Reading a nanobody interface on very short patch repair endonuclease

The target is the bacterial very short patch repair endonuclease, an enzyme that nicks DNA at T:G mismatches. The site spans a strand, the neighboring helices and a histidine-bearing loop.

Target sequence: MTDNLTKKQRKHTMKQVRSKNTKPEWIVRRTVFRLGFRYRLHRKDLPGKPDLVFPGRKKIIFVHGCFWHQHQGCPASNRPASNTEYWNRKLDRNMERDQKNIEALENDGWRVLVIWECQIKDGEQLKTIIRDFFED

Starting nanobody sequence: EVQLVESGGGVVQPGRSLRLSCAASGFTLRVYYMSWVRQAPGKGLEWIGDIYFNGFTNYNPSLKSLVTISRDDSTNTLYLQMNSLRAEDTAIYYCAKSGVPRTLKAYLWGKGTLVTVSS

The two are predicted to dock like this:
Amino acid sequence: MTDNLTKKQRKHTMKQVRSKNTKPEWIVRRTVFRLGFRYRLHRKDLPGKPDLVFPGRKKIIFVHGCFWHQHQGCPASNRPASNTEYWNRKLDRNMERDQKNIEALENDGWRVLVIWECQIKDGEQLKTIIRDFFED
Amino acid sequence: EVQLVESGGGVVQPGRSLRLSCAASGFTLRVYYMSWVRQAPGKGLEWIGDIYFNGFTNYNPSLKSLVTISRDDSTNTLYLQMNSLRAEDTAIYYCAKSGVPRTLKAYLWGKGTLVTVSS
Repeated sequence: MTDNLTKKQRKHTMKQVRSKNTKPEWIVRRTVFRLGFRYRLHRKDLPGKPDLVFPGRKKIIFVHGCFWHQHQGCPASNRPASNTEYWNRKLDRNMERDQKNIEALENDGWRVLVIWECQIKDGEQLKTIIRDFFED
Repeated sequence: EVQLVESGGGVVQPGRSLRLSCAASGFTLRVYYMSWVRQAPGKGLEWIGDIYFNGFTNYNPSLKSLVTISRDDSTNTLYLQMNSLRAEDTAIYYCAKSGVPRTLKAYLWGKGTLVTVSS
């Protein structure tokens, strides 16, 4: 076997790895892990299939896209100016489903936090958000 | 130490206004909802409303015309303005912290401040 990878091929491979590591849910998972908090992967038996579950602390983190889950007051959540009936129905349904899932989790004793994708860009802000959630 | 401390309660005459304060310490207000909740004598908890870190508010529909929630990030303080107070507004008023809106399942509570509406 010979190593025939060029600089371009190695650069492409590293670019793909970087793309995976920049996904919102992966960034949050890595940050939580580095801060020393242990989590379980997606619990399919829980409402909304939360991104991170902390059974020993009875805590849940959702990682939401600002547009699809309608982040309150965020520019990325601005609704399209055209086809408004379609978008309003679709996005309102998502919001209703999110609220229902969160209410079910809270009624079952879970404490819930939503982290929005626009909040993960500043790593120090993300660390502060996570620390504050676990300082009770 | 993470704390919420309410103030501004007391005895007030019907028809008057009152502003309650909630001082927050030991955490940043980012991403969290800060809420006001009250409990009248012999009653359960009643959610009044909440405010997000960017200033967006949600209110109990039955109280919406009578209350205003605001915040001052420079002092890390939450406010509840109550207008046209009635005897039925007599309650202990709590501020609370949660990660979602419109909830009575907050995970940090203040000690409460008593408001008595009486002539």

Every structure and outcome here comes from a prediction of the interface, and none from a measurement. Residues are numbered sequentially along each chain, without an antibody numbering scheme. Each variant carries one replacement and is compared with the parent, the best design up to that point.

1. Q: Binder Tyr33, in CDR1, only grazes target Gln72. What does Y33S do? A: The variant ranks far worse, and Tyr33 stays. No reliable pose emerges with serine. So light a contact does not explain so large a drop, though the ring may help support the surrounding binder loops.

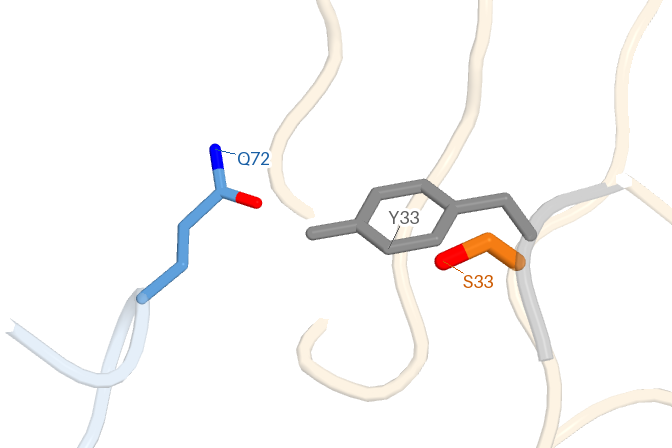
Y33S near target Gln72, with the old side chain in gray, the new one in orange and the target in blue. Throughout, dashed lines are the polar contacts of just the one model drawn; only those that persist from model to model count as bonds in the text.

2. Q: In CDR3, binder Lys105 rests against Glu106 on a target helix. How does K105R compare? A: It ranks about level with the parent, which keeps lysine. Arginine still lies against Glu106 and adds a hydrogen bond to its backbone. Either long, positive side chain seems to suit this acidic neighbor, and the extra bond brings no clear gain.

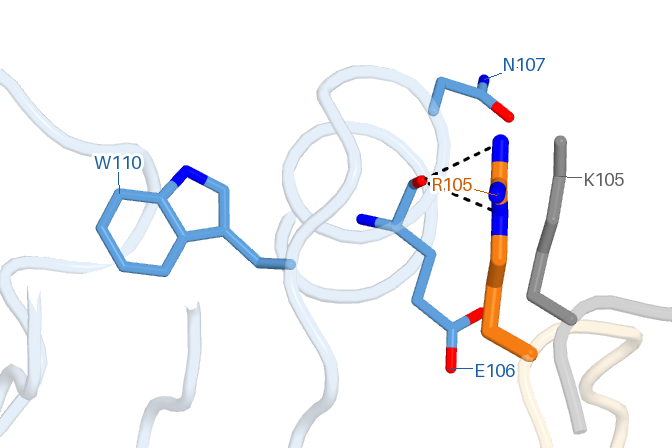
K105R with target Glu106, Asn107 and Trp110.

3. Q: Binder Tyr107, also in CDR3, lies against target Phe133. What follows from Y107R? A: The calculation disfavors it, so tyrosine remains. The variant cannot be placed on the target with confidence. A charged side chain is probably a poorer partner for the nonpolar ring of Phe133, and nearby target Arg111 may repel it.

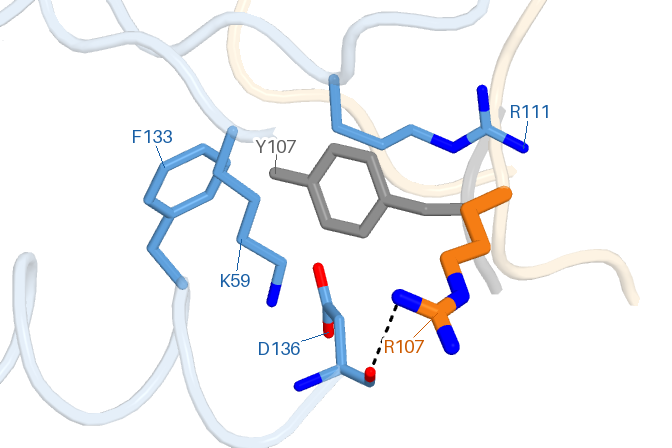
Y107R among target Lys59, Arg111, Phe133 and Asp136.

4. Q: Binder Phe56, in CDR2, leans on the target loop at Gln72 and Gly73. How does F56K fare? A: It is strongly disfavored and is not carried forward. The model offers no dependable complex to inspect. One possibility is that a long, positively charged side chain is hard to accommodate beside this loop.

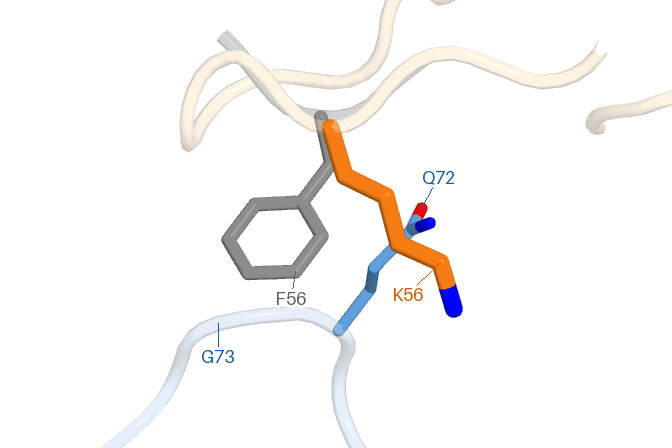
F56K beside target Gln72 and Gly73.

5. Q: F56Y adds a hydroxyl to the same binder ring, which touches target Gln72 and Gly73. Where does it rank? A: The ranking is essentially unchanged, and the parent retains Phe56. Tyrosine covers the same loop residues, which suggests that its hydroxyl finds little to do.

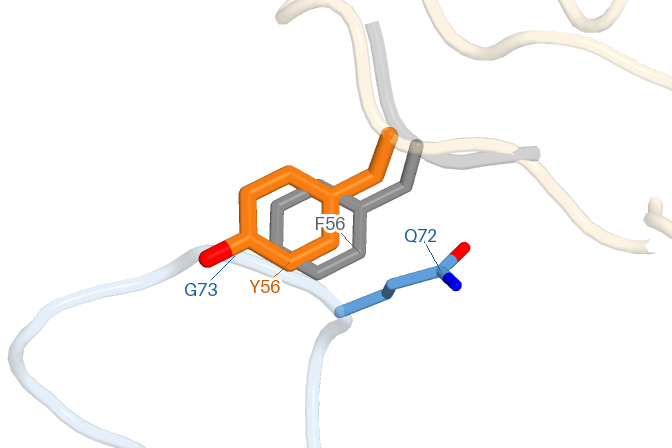
F56Y beside target Gln72 and Gly73.

6. Q: Binder Tyr32, in CDR1, sits against Asp132 on a target helix. What happens with Y32K? A: This variant ranks far below the parent and is set aside. Although lysine could in principle pair with aspartate, no trustworthy pose results. The broad tyrosine ring may provide a fit against the helix that an opposite charge cannot replace.

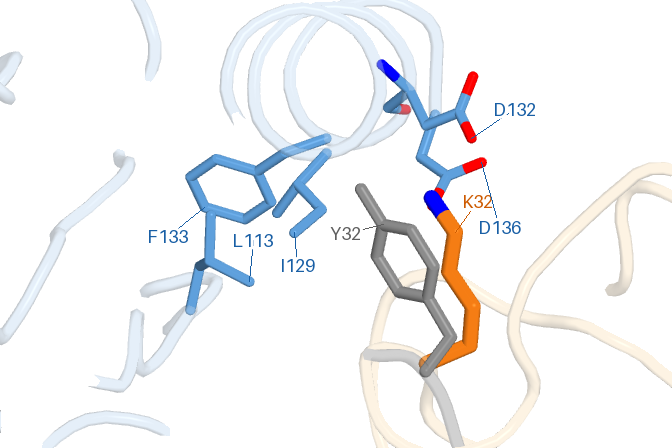
Y32K with target Leu113, Ile129, Asp132, Phe133 and Asp136.

7. Q: F56G removes the binder side chain that lies along target Gln72 and Gly73. What is the result? A: The calculation favors it, and Gly56 enters the parent. Glycine scarcely reaches the loop, and hydrogen bonds are lost from binder Tyr52 to target His71 and from binder Asn54 to the Gln72 backbone. In exchange, binder Tyr33 hydrogen-bonds to target Trp116, while Tyr52 settles against Trp116 and Gln119. Less bulk, or a more flexible backbone, may let the neighboring binder residues seat better.

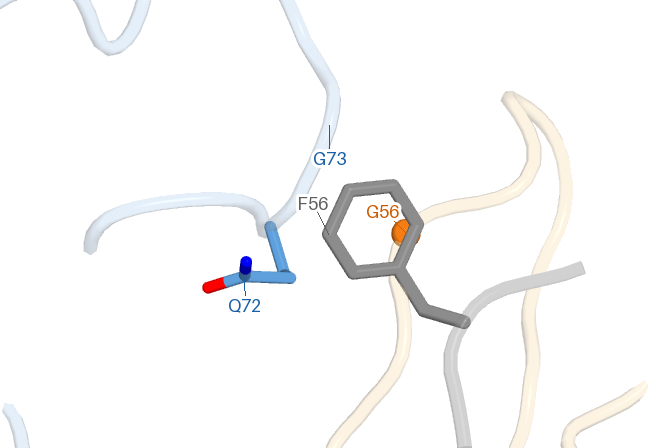
F56G beside target Gln72 and Gly73.

8. Q: Binder Lys97, at the base of CDR3, forms a salt bridge with target Asp136. How does K97N rank? A: Much worse, so the parent keeps Lys97. The prediction leaves the binding pose uncertain. Asparagine is shorter and neutral, making loss of the charge pair the likely cause.

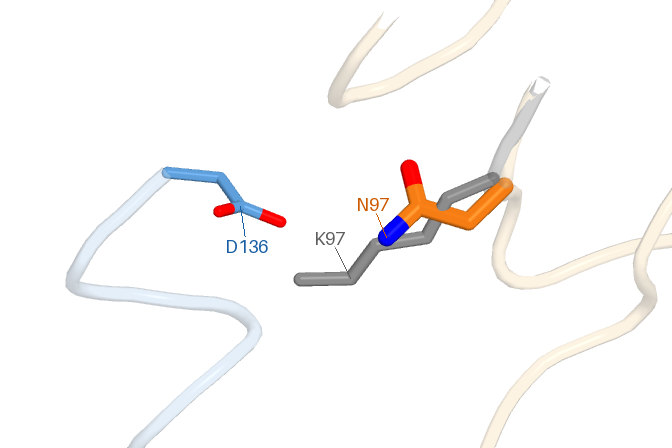
K97N near target Asp136.

9. Q: Binder Arg102, in CDR3, contacts Gln99 on a target helix. What does R102Y change? A: The calculation has no clear preference, and arginine stays. Tyrosine also rests on Gln99, and binder Asn54 regains its hydrogen bond to the target Gln72 backbone. The contact with Gln99 apparently does not depend on a positive charge.

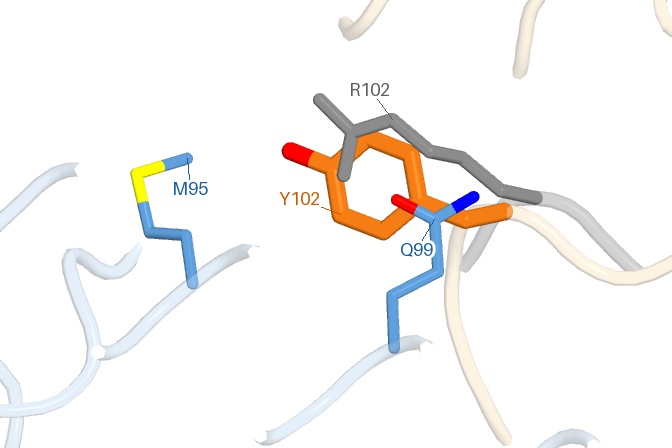
R102Y with target Met95 and Gln99.

10. Q: Binder Gly99, in CDR3, makes a backbone-to-backbone hydrogen bond with Val114 on the target strand. What comes of G99R? A: It is heavily disfavored, leaving the parent as it is. No convincing pose is found. A side chain here would lie near target Leu113 and Phe133, and burying a charge among those nonpolar groups is probably costly.

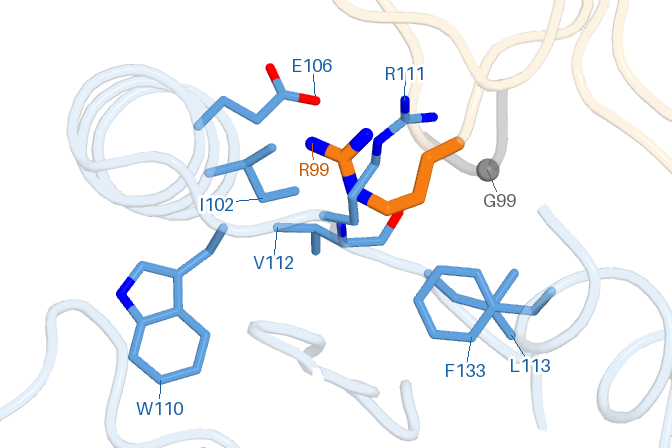
G99R with target residues including Val112, Leu113 and Phe133.

11. Q: In the current parent, binder Tyr107 touches target Arg111, Phe133 and Asp136 and hydrogen-bonds to the Val112 backbone. How does Y107K do? A: It ranks far worse, and Tyr107 is retained. As with arginine at this position, the complex cannot be modelled with confidence. Both results suggest that a neutral ring suits the surface beside Arg111 better than a flexible, positive chain.

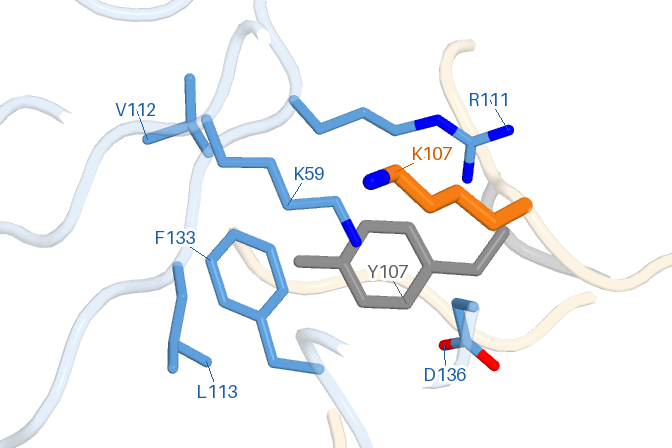
Y107K with target residues including Arg111, Val112, Phe133 and Asp136.

12. Q: G99Y puts an aromatic ring on binder Gly99, whose contact is its backbone hydrogen bond to target Val114. How does it compare? A: The calculation strongly favors this variant, which becomes the parent. Tyr99 keeps the backbone bond and fits against target Leu113, Phe133 and Asp136. It also hydrogen-bonds to Asp136 and to the backbones of Asp132 and Phe133. Meanwhile, binder Tyr107 gives up its contact with Phe133 and its bond to Val112. Tyrosine probably fills a vacant space with chemistry that arginine lacks: a nonpolar ring for the hydrophobic wall and an uncharged hydroxyl for the polar rim.

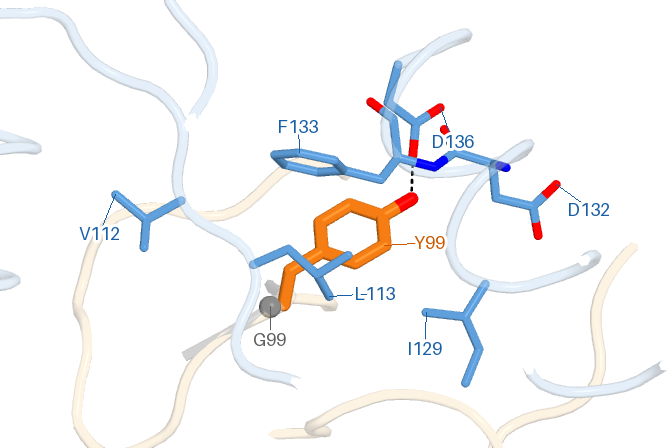
G99Y with target residues including Leu113, Asp132, Phe133 and Asp136.

13. Q: Binder Tyr32 now both touches target Asp132 and hydrogen-bonds to it. What does Y32K do in this parent? A: Once again it ranks far worse, and tyrosine stays. The pose is too uncertain to interpret. Seeing the same result in two backgrounds strengthens the inference that shape matters more here than charge complementarity.

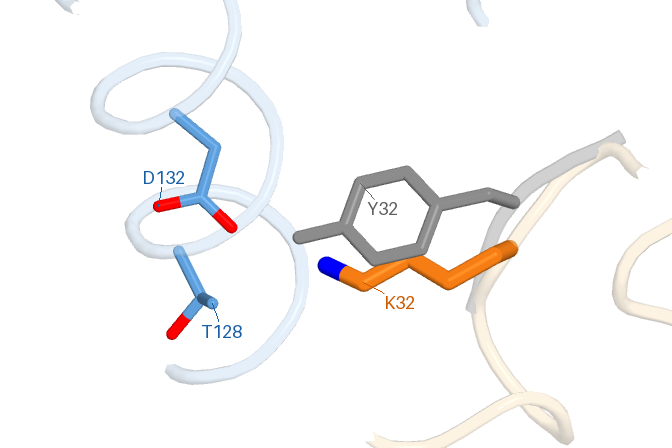
Y32K near target Thr128 and Asp132.

14. Q: Binder Tyr52, in CDR2, lies against target Trp116 and Gln119 and hydrogen-bonds to the latter. Where does Y52S land? A: It ranks better, and Ser52 is carried forward. Serine hydrogen-bonds to target His71. Binder Phe53 gains contact with His71 and Trp116, and binder Asn54 also meets His71. The smaller residue seems to make room for its neighbors while supplying a polar contact of its own.

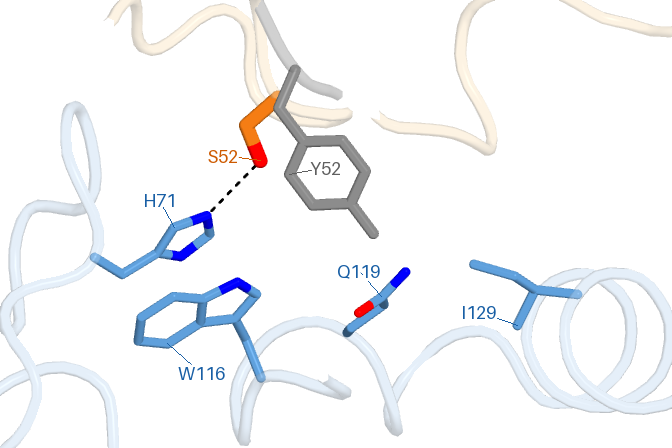
Y52S with target His71, Trp116, Gln119 and Ile129.

15. Q: Binder Asn54 touches target His71 and hydrogen-bonds to the backbones of Gln72 and Gly73. What is the effect of N54Y? A: The replacement is disfavored, so Asn54 remains. Tyrosine spreads over target His71, Gly73, Cys74, Pro75 and Cys118 but makes neither backbone bond. Binder Ser52 and Asn58 gain hydrogen bonds with Gln72, while Ser52 loses its bond to His71 and binder Phe53 loses its packing against His71 and Trp116. The wider coverage apparently does not repay the disruption of a close polar fit.

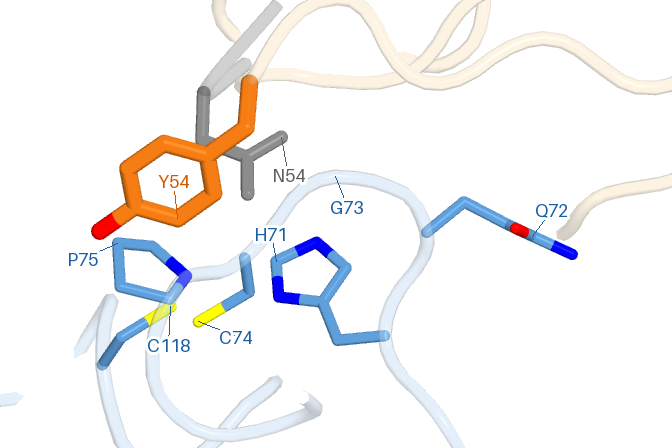
N54Y along target His71 to Pro75, with Cys118.

16. Q: Binder Tyr33 now hydrogen-bonds to target Trp116. How does Y33D fare? A: The variant falls far down the ranking and is not kept. The pose shifts, with Asp33 touching and hydrogen-bonding to target His71. New bonds run from binder Asn58 to target Gln72 and from binder Tyr99 to target Glu106. However, binder Ser52 and Asn54 lose their His71 contacts, and binder Phe53 loses Trp116. Together with Y33S, this suggests that the large ring helps hold the binder in its preferred orientation.

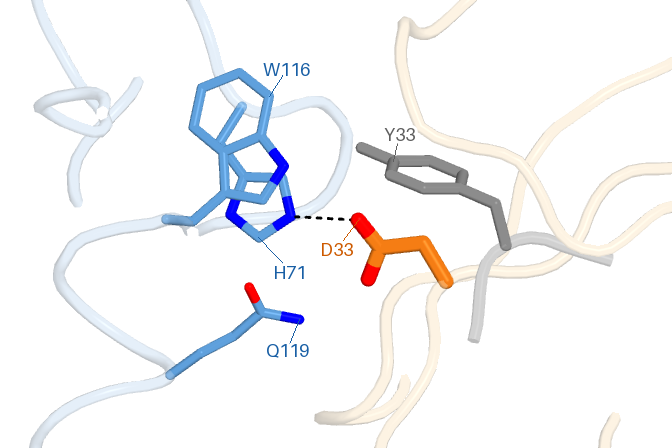
Y33D with target His71, Trp116 and Gln119.

17. Q: Binder Lys105 rests on target Glu106 and also sits near the like charge of target Arg111. What does K105W bring? A: The calculation disfavors it by a wide margin, and lysine stays. Tryptophan contacts target Gln99 and Glu103 instead, hydrogen-bonding to Glu103. Elsewhere, binder Val31, Phe53 and Asn54 lose contact with target Gln125, Trp116 and His71, respectively. Since arginine is tolerated, the cost may come from losing the positive charge near Glu106, from adding rigid bulk, or from both.

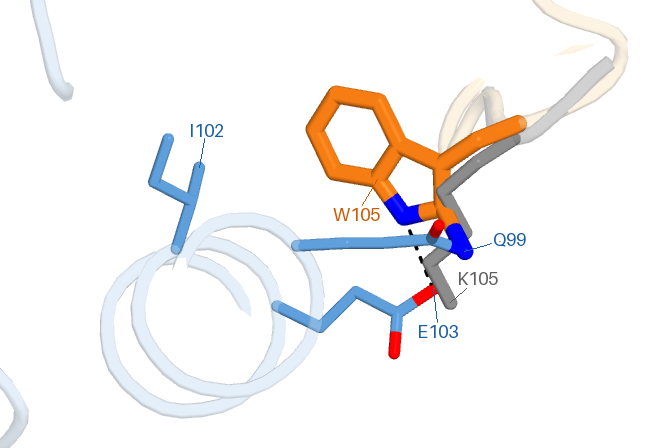
K105W with target Gln99, Ile102 and Glu103.

The best design in the series is variant 14, which carries Y52S/F56G/G99Y. It ranks far better than the starting nanobody, and its interface is predicted with confidence.

Final sequence: EVQLVESGGGVVQPGRSLRLSCAASGFTLRVYYMSWVRQAPGKGLEWIGDISFNGGTNYNPSLKSLVTISRDDSTNTLYLQMNSLRAEDTAIYYCAKSYVPRTLKAYLWGKGTLVTVSS

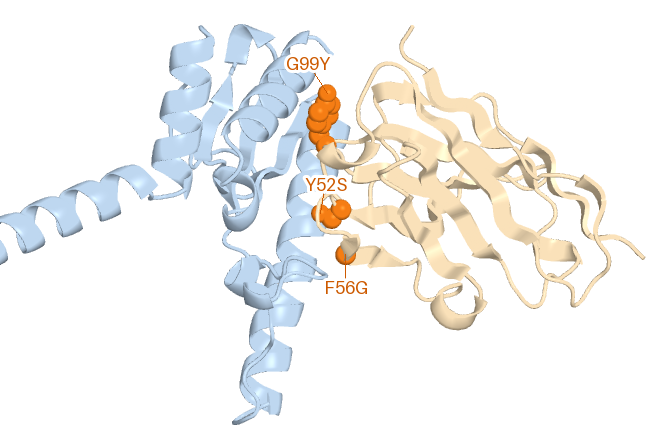
The whole final complex, with the target in pale blue, the binder in pale orange and the side chains changed by Y52S/F56G/G99Y as orange spheres.

Against this target, the predictions favor a CDR3 that lies along the strand and fills the nonpolar space beside it. Binder Tyr99 pairs with the target Val114 backbone, sets its ring against Leu113, Ile129 and Phe133, and hydrogen-bonds to Asp136. Binder Val100, which is not varied here, covers target Ile102 and the strand. Around them, the preferred binder residues are Lys97 for the salt bridge to target Asp136, Tyr107 beside target Arg111, and lysine or arginine at 105 against target Glu106. Position 102 accepts arginine or tyrosine.

In CDR1, the calculation favors tyrosines at 32 and 33, facing target Asp132 and Trp116. In CDR2, it prefers small residues at 52 and 56, with Ser52 bonding to target His71, Phe53 supplying the aromatic packing and Asn54 bonding to the target loop's backbone. The binder choices it disfavors are lysine at 32 or 56, arginine at 99, a positive charge at 107, a short polar residue at 33 or 97, and a bulky ring at 54 or 105.